# Fitting a Minibinder to a Telluribacter Response Regulator

A protein surface that mixes aromatic rings, charged side chains and exposed backbone sets a binder conflicting tasks. It has to cover the greasy parts while replacing the hydrogen bonds that polar groups would otherwise make with water. Here that surface belongs to a response regulator from Telluribacter, possibly a single domain of it.

Target sequence: MIKNLLIIDDDPHSVELTEHVVRDYQFAEKIKVLANGREGLSYFNLLATEPNVPAPELVILDLYMPIMNGWEFLDAFSIRYRDRFPQTCFCLLSASKSPEDKLKSLSYSCVIYLINKPIAARHLGFLEKFLQSRSQLFLNTGEKWE

The starting minibinder meets it with two helices: MDEDEDEEKKEEREELIEDVVQYAETGAKQFIFGYDKNKNEKGAREFLRDMIEMVEEMIKELKKVREQ

Predicted complex (target, then binder):
Amino acid sequence: MIKNLLIIDDDPHSVELTEHVVRDYQFAEKIKVLANGREGLSYFNLLATEPNVPAPELVILDLYMPIMNGWEFLDAFSIRYRDRFPQTCFCLLSASKSPEDKLKSLSYSCVIYLINKPIAARHLGFLEKFLQSRSQLFLNTGEKWE
Amino acid sequence: MDEDEDEEKKEEREELIEDVVQYAETGAKQFIFGYDKNKNEKGAREFLRDMIEMVEEMIKELKKVREQ
């Protein structure tokens, strides 16, 4: 179970389905929901100025949103916040299969998975195991771990 | 045999194959990114072992769908 999950998705129905699957799986202790990429950037700005507020371990990010879409958010996040939040990973949600979206997603070091909607329990299983395994790449930075 | 069942098994198998492929691709990308940035050989070996073990488990699941 991860501690902090962020969902960035403008569609209330999509959010309800995603939250249901996440809670039923018991994937995360805390879930925060934001409605677009602009709210997402504002949230990471808050996290950058409040170091005692924990960053999300995973962001479930819808690609197609008004105001600021998922790709625009990823570009801005990669420039402004990636180095400050190296443990934050992204799982992208897409409404349709697109080889171009898949190829583009591979260009972002913070993106670990691209899912065609709807998200399901099997995807959470893979994400959970992947996040546990990936954390091993960062544990040996010269500090003791609990 | 019901044609709806055959279609469902085909779709399940294709989804499992796609899961294996994406897991392997993402694993390789994250290994390259994580190792280059942190130079953690022990962590990198454990990550690769876990990735290989996960792919092996996914393949076993795929074989079960084919056998049924």

All structures and binding effects below come from computation, and none has been tested experimentally. Substitutions are always in the 68-residue binder, and residues numbered above 68 belong to the target.

## The first helix and the target's backbone

We begin with G27->E/K29->Q/E46->D. G27 grazes target F130, K29 hydrogen-bonds to the backbone of Y108 and V111, and E46 brushes Q136. The calculation disfavors this design and finds no reliable binding mode. Glutamine may fall short of the lysine's partners, or glutamate may crowd F130.

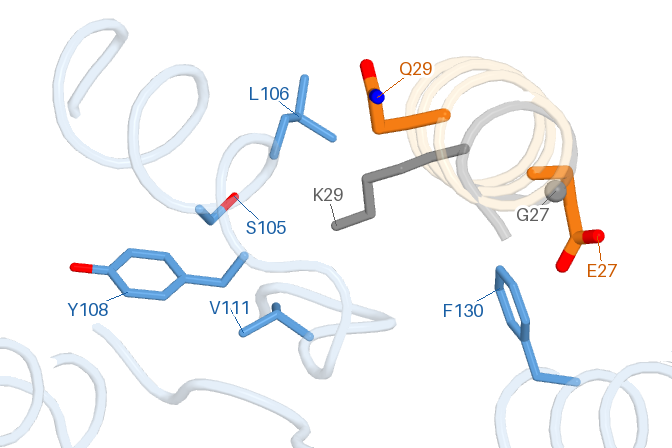
K29->Q and G27->E near target Y108, V111 and F130, with old side chains gray, new ones orange and target residues blue. Only one of the repeated predictions is pictured each time, with dashes for its possible hydrogen bonds; the text goes by what most predictions agree on, which may be fewer bonds.

In T26->N/G43->K/E61->M, the threonine bonds to the backbone of I112 and lies against I112 and F130. G43 skims Q136 and L137, and E61 has no lasting partner. The modelled interface improves, and all three substitutions carry forward. N26 preserves the threonine's contacts, K43 touches only lightly, and M61 reaches F126. Covering that ring with a nonpolar chain plausibly helps.

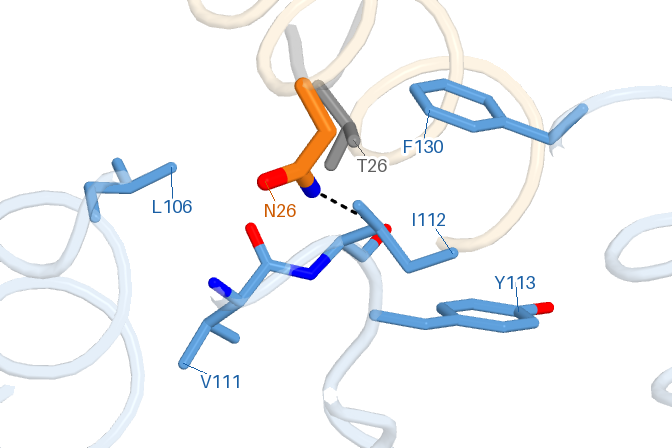
T26->N beside target I112 and F130.

## The binder's loop

N40->V/K42->M alters an asparagine resting on target W145 and a lysine paired with E143. The design is predicted to bind much worse, and its placement is uncertain. Methionine cannot form the salt bridge, and valine may suit the loop's shape less well than asparagine.

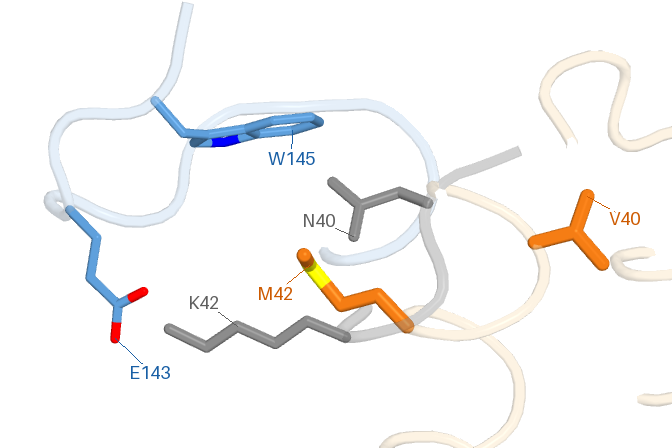
N40->V and K42->M overlaid on the earlier pose, near target W145 and E143.

## Around the aromatic patch

Q22->F/Q30->H replaces two glutamines. Q22 contacts target Y113 and L114, bonding to the latter's backbone. Q30 bonds to R134 and the S109 backbone while lying against I112 and F130. The modelled interface deteriorates sharply, leaving no trustworthy pose. Rigid rings probably cannot reproduce the reach and hydrogen bonding of these flexible amides.

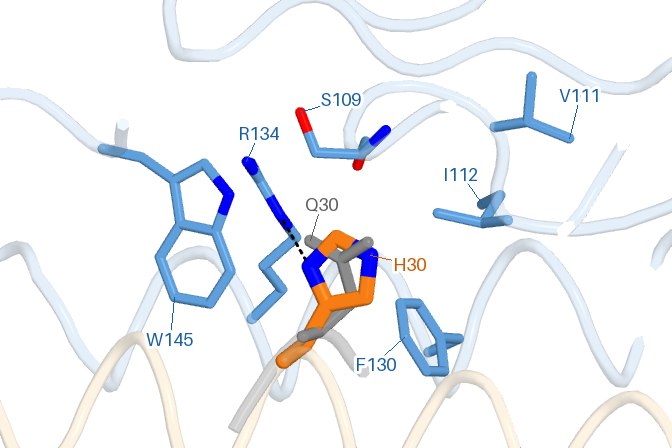
Q30->H among target S109, I112, F130 and R134.

Next comes E18->D/Y23->F/F33->L/M58->I. E18 has no steady partner, Y23 meets target F126 and F130, F33 touches S109, and M58 covers F126. This combination is predicted to strengthen binding and is kept. D18 forms a salt bridge with K102 as E25 gives up its own. F23 adds Y113, L33 adds F138, and I58 stays on F126. Dropping the tyrosine hydroxyl may ease burial among the rings, though no substitution can claim the gain alone.

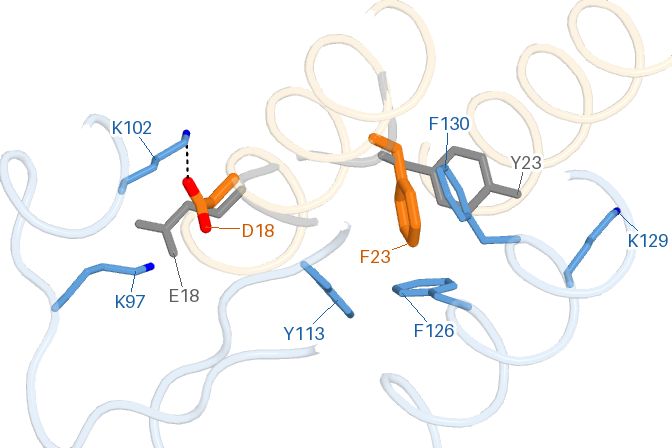
Y23->F and E18->D with target Y113, F126, F130 and K102.

E25->Q/M54->L changes a glutamate against target L106 and a methionine spanning F126, K129 and F130. The calculation favors the pair, making this the best design so far. Both keep their partners, while D18 settles against K102 and N26 regains a contact with F130. A neutral amide may be easier to hold beside L106, and leucine has less flexibility to lose than methionine.

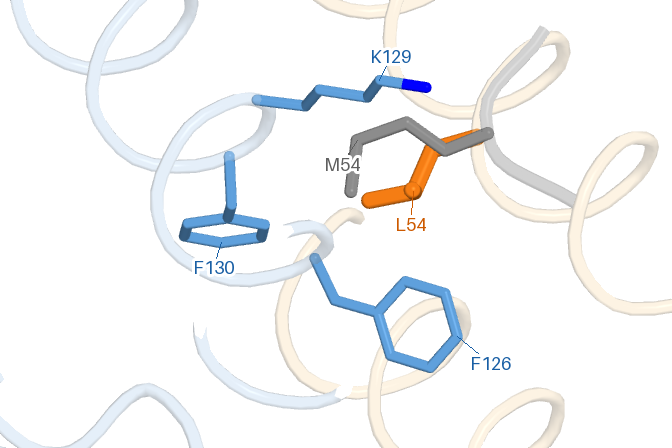
M54->L against target F126, K129 and F130.

Before F23->L/E46->S/M51->R/E57->D, F23 sits among target Y113, F126 and F130. E46 grazes S133, M51 touches F130, and E57 pairs with K129. The result is far inferior by the score, with no dependable pose. Likely costs include a lost ring and a charge pushed against F130, and the shorter aspartate may also miss K129.

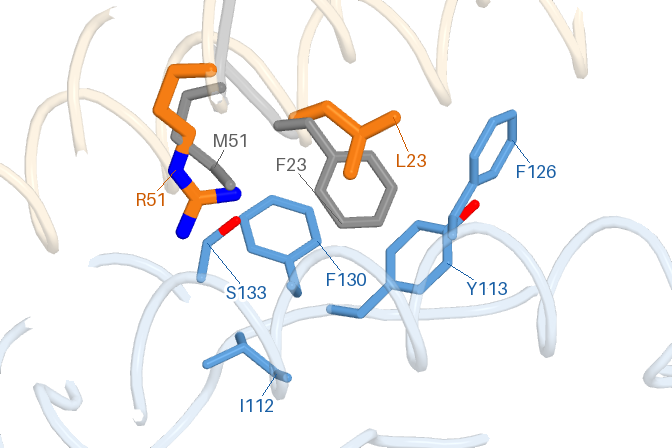
F23->L and M51->R near target Y113, F126 and F130.

## The rim near F138 and L137

G27->S/L33->F enlarges a glycine just touching target F130 and restores the original ring where leucine contacts S109 and F138. Predicted binding weakens greatly. S27 still only skims F130, F33 loses F138, and Q30 slips off I112. Extra bulk may disturb how the helix sits, but these modest shifts hardly explain so large a drop.

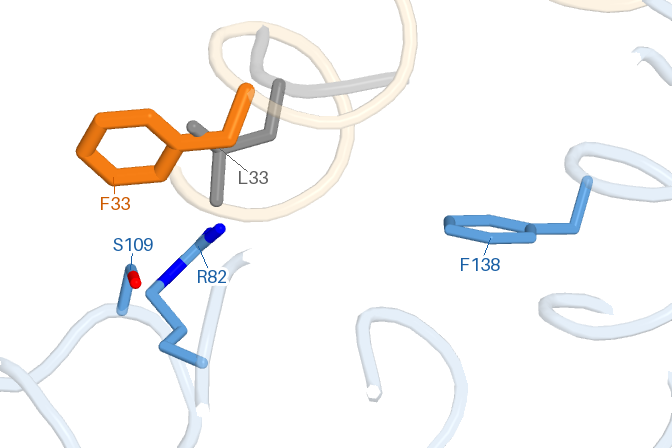
L33->F near target S109 and F138.

With K37->F/K39->R, the first lysine brushes target P86 and F138, and the second has no regular partner. The score is essentially unchanged, so the best design so far stays. F37 rests on F138 and F47 regains F130, but L33 loses F138, and R39 finds no partner. The gains and losses may simply cancel.

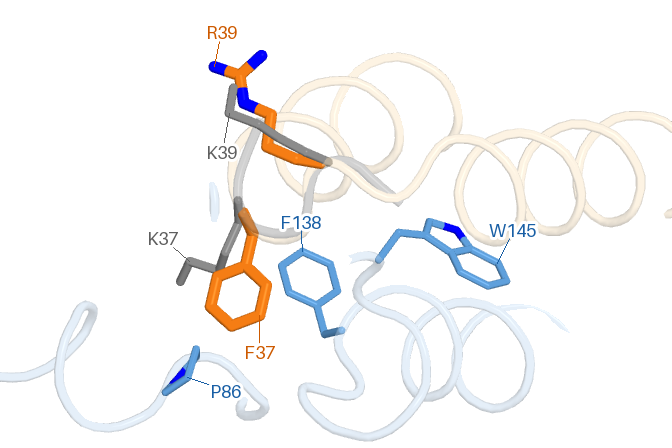
K37->F and K39->R near target P86, F138 and W145.

N38->S/F47->Y involves an asparagine bonded to the target's L137 backbone and a phenylalanine nestled against S133, R134 and L137. The calculation strongly disfavors it and cannot place the binder with confidence. Serine may be too short for the hydrogen bond, and the tyrosine hydroxyl may lack room.

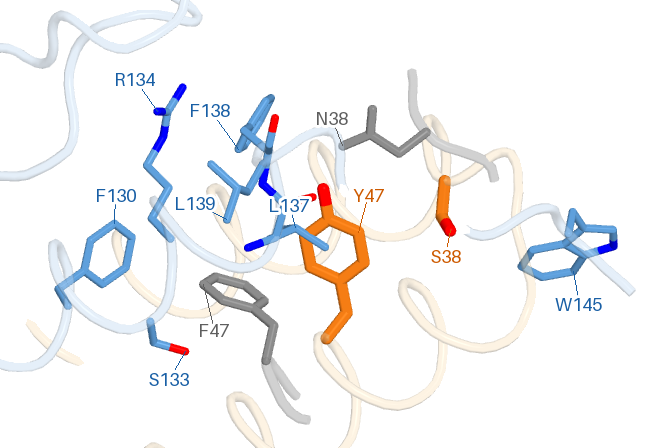
F47->Y and N38->S overlaid on the earlier pose, near target S133, R134 and L137.

## Across both helices

F23->Q/K29->M/D50->G/L54->E reaches across the site. F23 and L54 share target F126 and F130, K29 bonds to the backbone of L106, Y108 and V111, and D50 bonds to S133. Much worse binding is predicted, without a credible pose. Polar groups now replace nonpolar cover for the rings, and the side chains at 29 and 50 lose their bonding groups. Any of these could be costly.

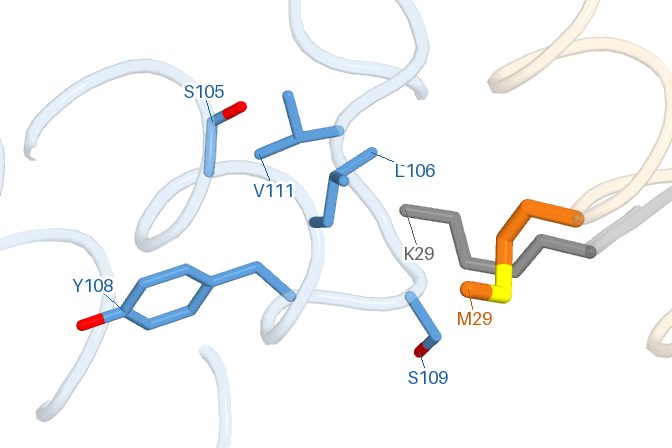
K29->M near target L106, Y108 and V111.

In R13->I/Q25->L/Y35->K/I58->A, neither R13 nor Y35 steadily contacts the target, while Q25 touches L106 and I58 touches F126. The modelled interface deteriorates badly and its geometry is uncertain. Leucine looks like a reasonable neighbor for L106, but alanine probably leaves F126 less covered. Changes at 13 and 35 could also affect the binder's own fold.

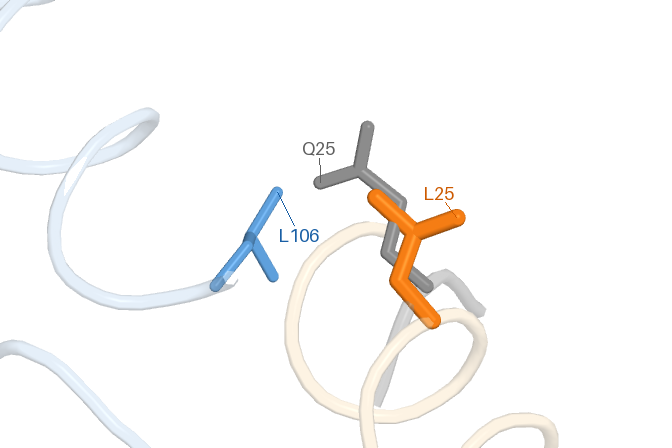
Q25->L beside target L106.

Q30->N/F47->L shrinks the glutamine linking target S109 and R134, along with the ring against S133, R134 and L137. This design is far inferior by the score, and no pose is convincing. Each replacement is chemically similar to the original, which suggests that reach or shape matters at one or both positions.

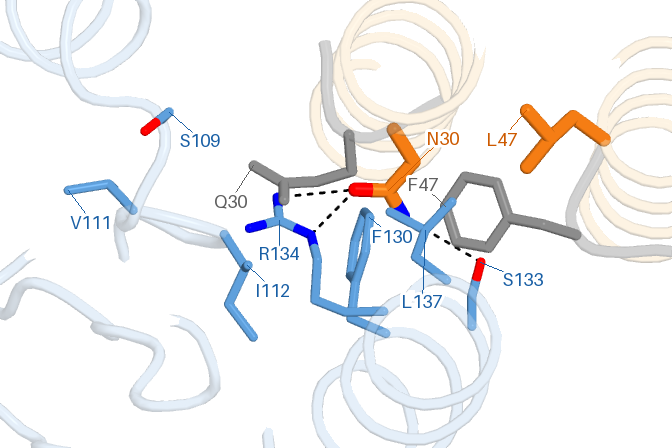
Q30->N and F47->L near target S109, R134 and L137.

## The edges of the site and F126

E12->L/F31->A changes a glutamate with no stable target contact and a phenylalanine that grazes L137. The design is predicted to bind better, and both substitutions stay. L12 just reaches R122, and A31 still skims L137. Elsewhere, F47 gains F130 while L33 loses F138. The contacts offer little explanation, although leucine and alanine both favor helices.

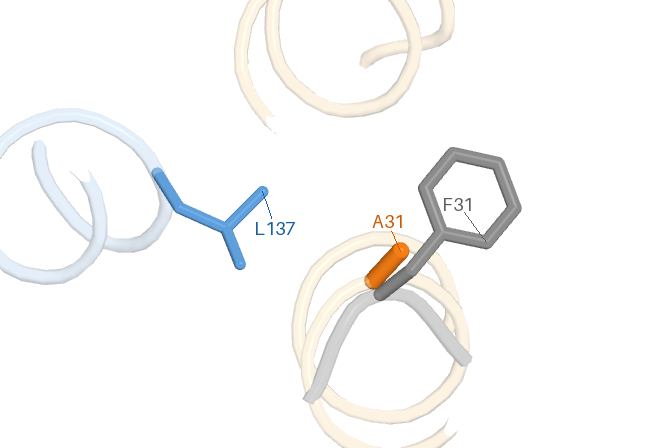
F31->A beside target L137.

For E15->F/D19->N/K37->R/I58->V, the starting point has E15 paired with target R122 and D19 bonded to Y113 while touching F126. K37 lies on F138 and I58 on F126. The calculation disfavors the set by a wide margin. F15 spreads over R122, H123 and F126, R37 adds P86, and V58 retains F126. However, the salt bridge disappears, N19 leaves F126, and L54 leaves F130. The added contacts apparently cannot offset these losses, which include two acids facing a basic region.

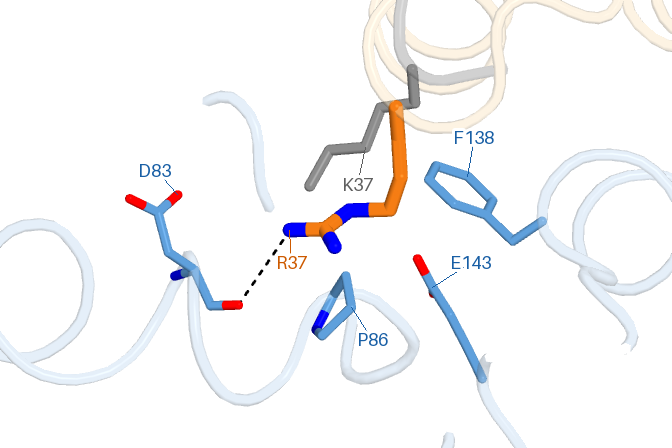
K37->R near target P86 and F138.

E14->R/L16->M/N26->G/I58->R replaces a glutamate grazing target K97, two nonpolar residues on F126, and the asparagine that bonds to I112 and touches F130. It is predicted to weaken binding severely. R14 and M16 have no lasting contacts, and G26 loses the hydrogen bond. R58 still meets F126, but M61 no longer does. Thinner cover on F126 and a helix loosened by glycine are both plausible causes.

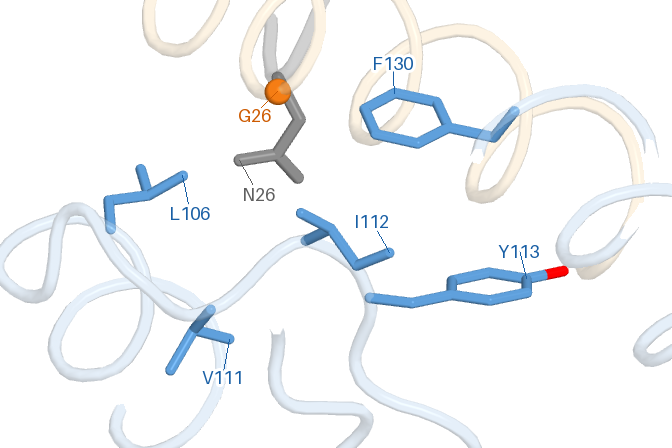
N26->G near target I112 and F130.

## What this target wants

The best design overall is the one that adds E12->L/F31->A to the earlier retained substitutions. It is predicted to bind far better than the start, with a confidently modelled interface.

Final sequence: MDEDEDEEKKELREELIDDVVQFAQNGAKQAILGYDKNKNEKKAREFLRDMIELVEEIIKMLKKVREQ

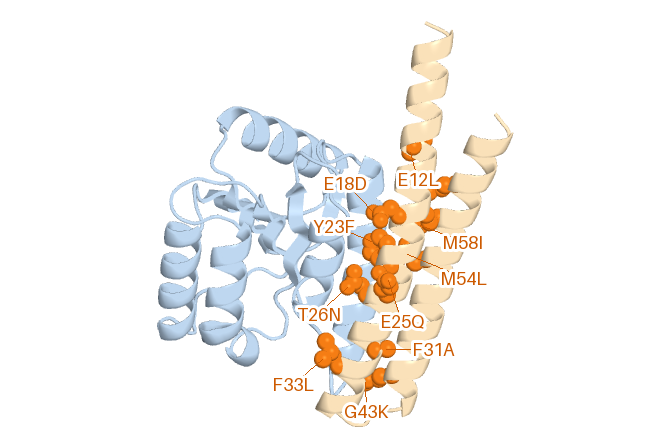
The final complex, with the target pale blue, the binder pale orange and side chains that differ from the start as orange spheres.

The predictions favor nonpolar cover over target F126 and F130. The binder supplies it with phenylalanines at 23 and 47, surrounded by L16, M51, L54, I58 and M61.

Around that patch, they favor polar side chains with the right reach. Binder Q22, N26, K29, Q30 and N38 hydrogen-bond to the target's backbone, while D19 and D50 bond to Y113 and S133. The acids E15, D18 and E57 pair with target R122, K102 and K129.

Most substitutions were tested in groups, so individual roles remain inferences. Still, the calculations argue against putting charges on the aromatic patch, shrinking the side chains that cover it, adding bulk at 27, or trading hydrogen bonds and salt bridges for extra nonpolar contact.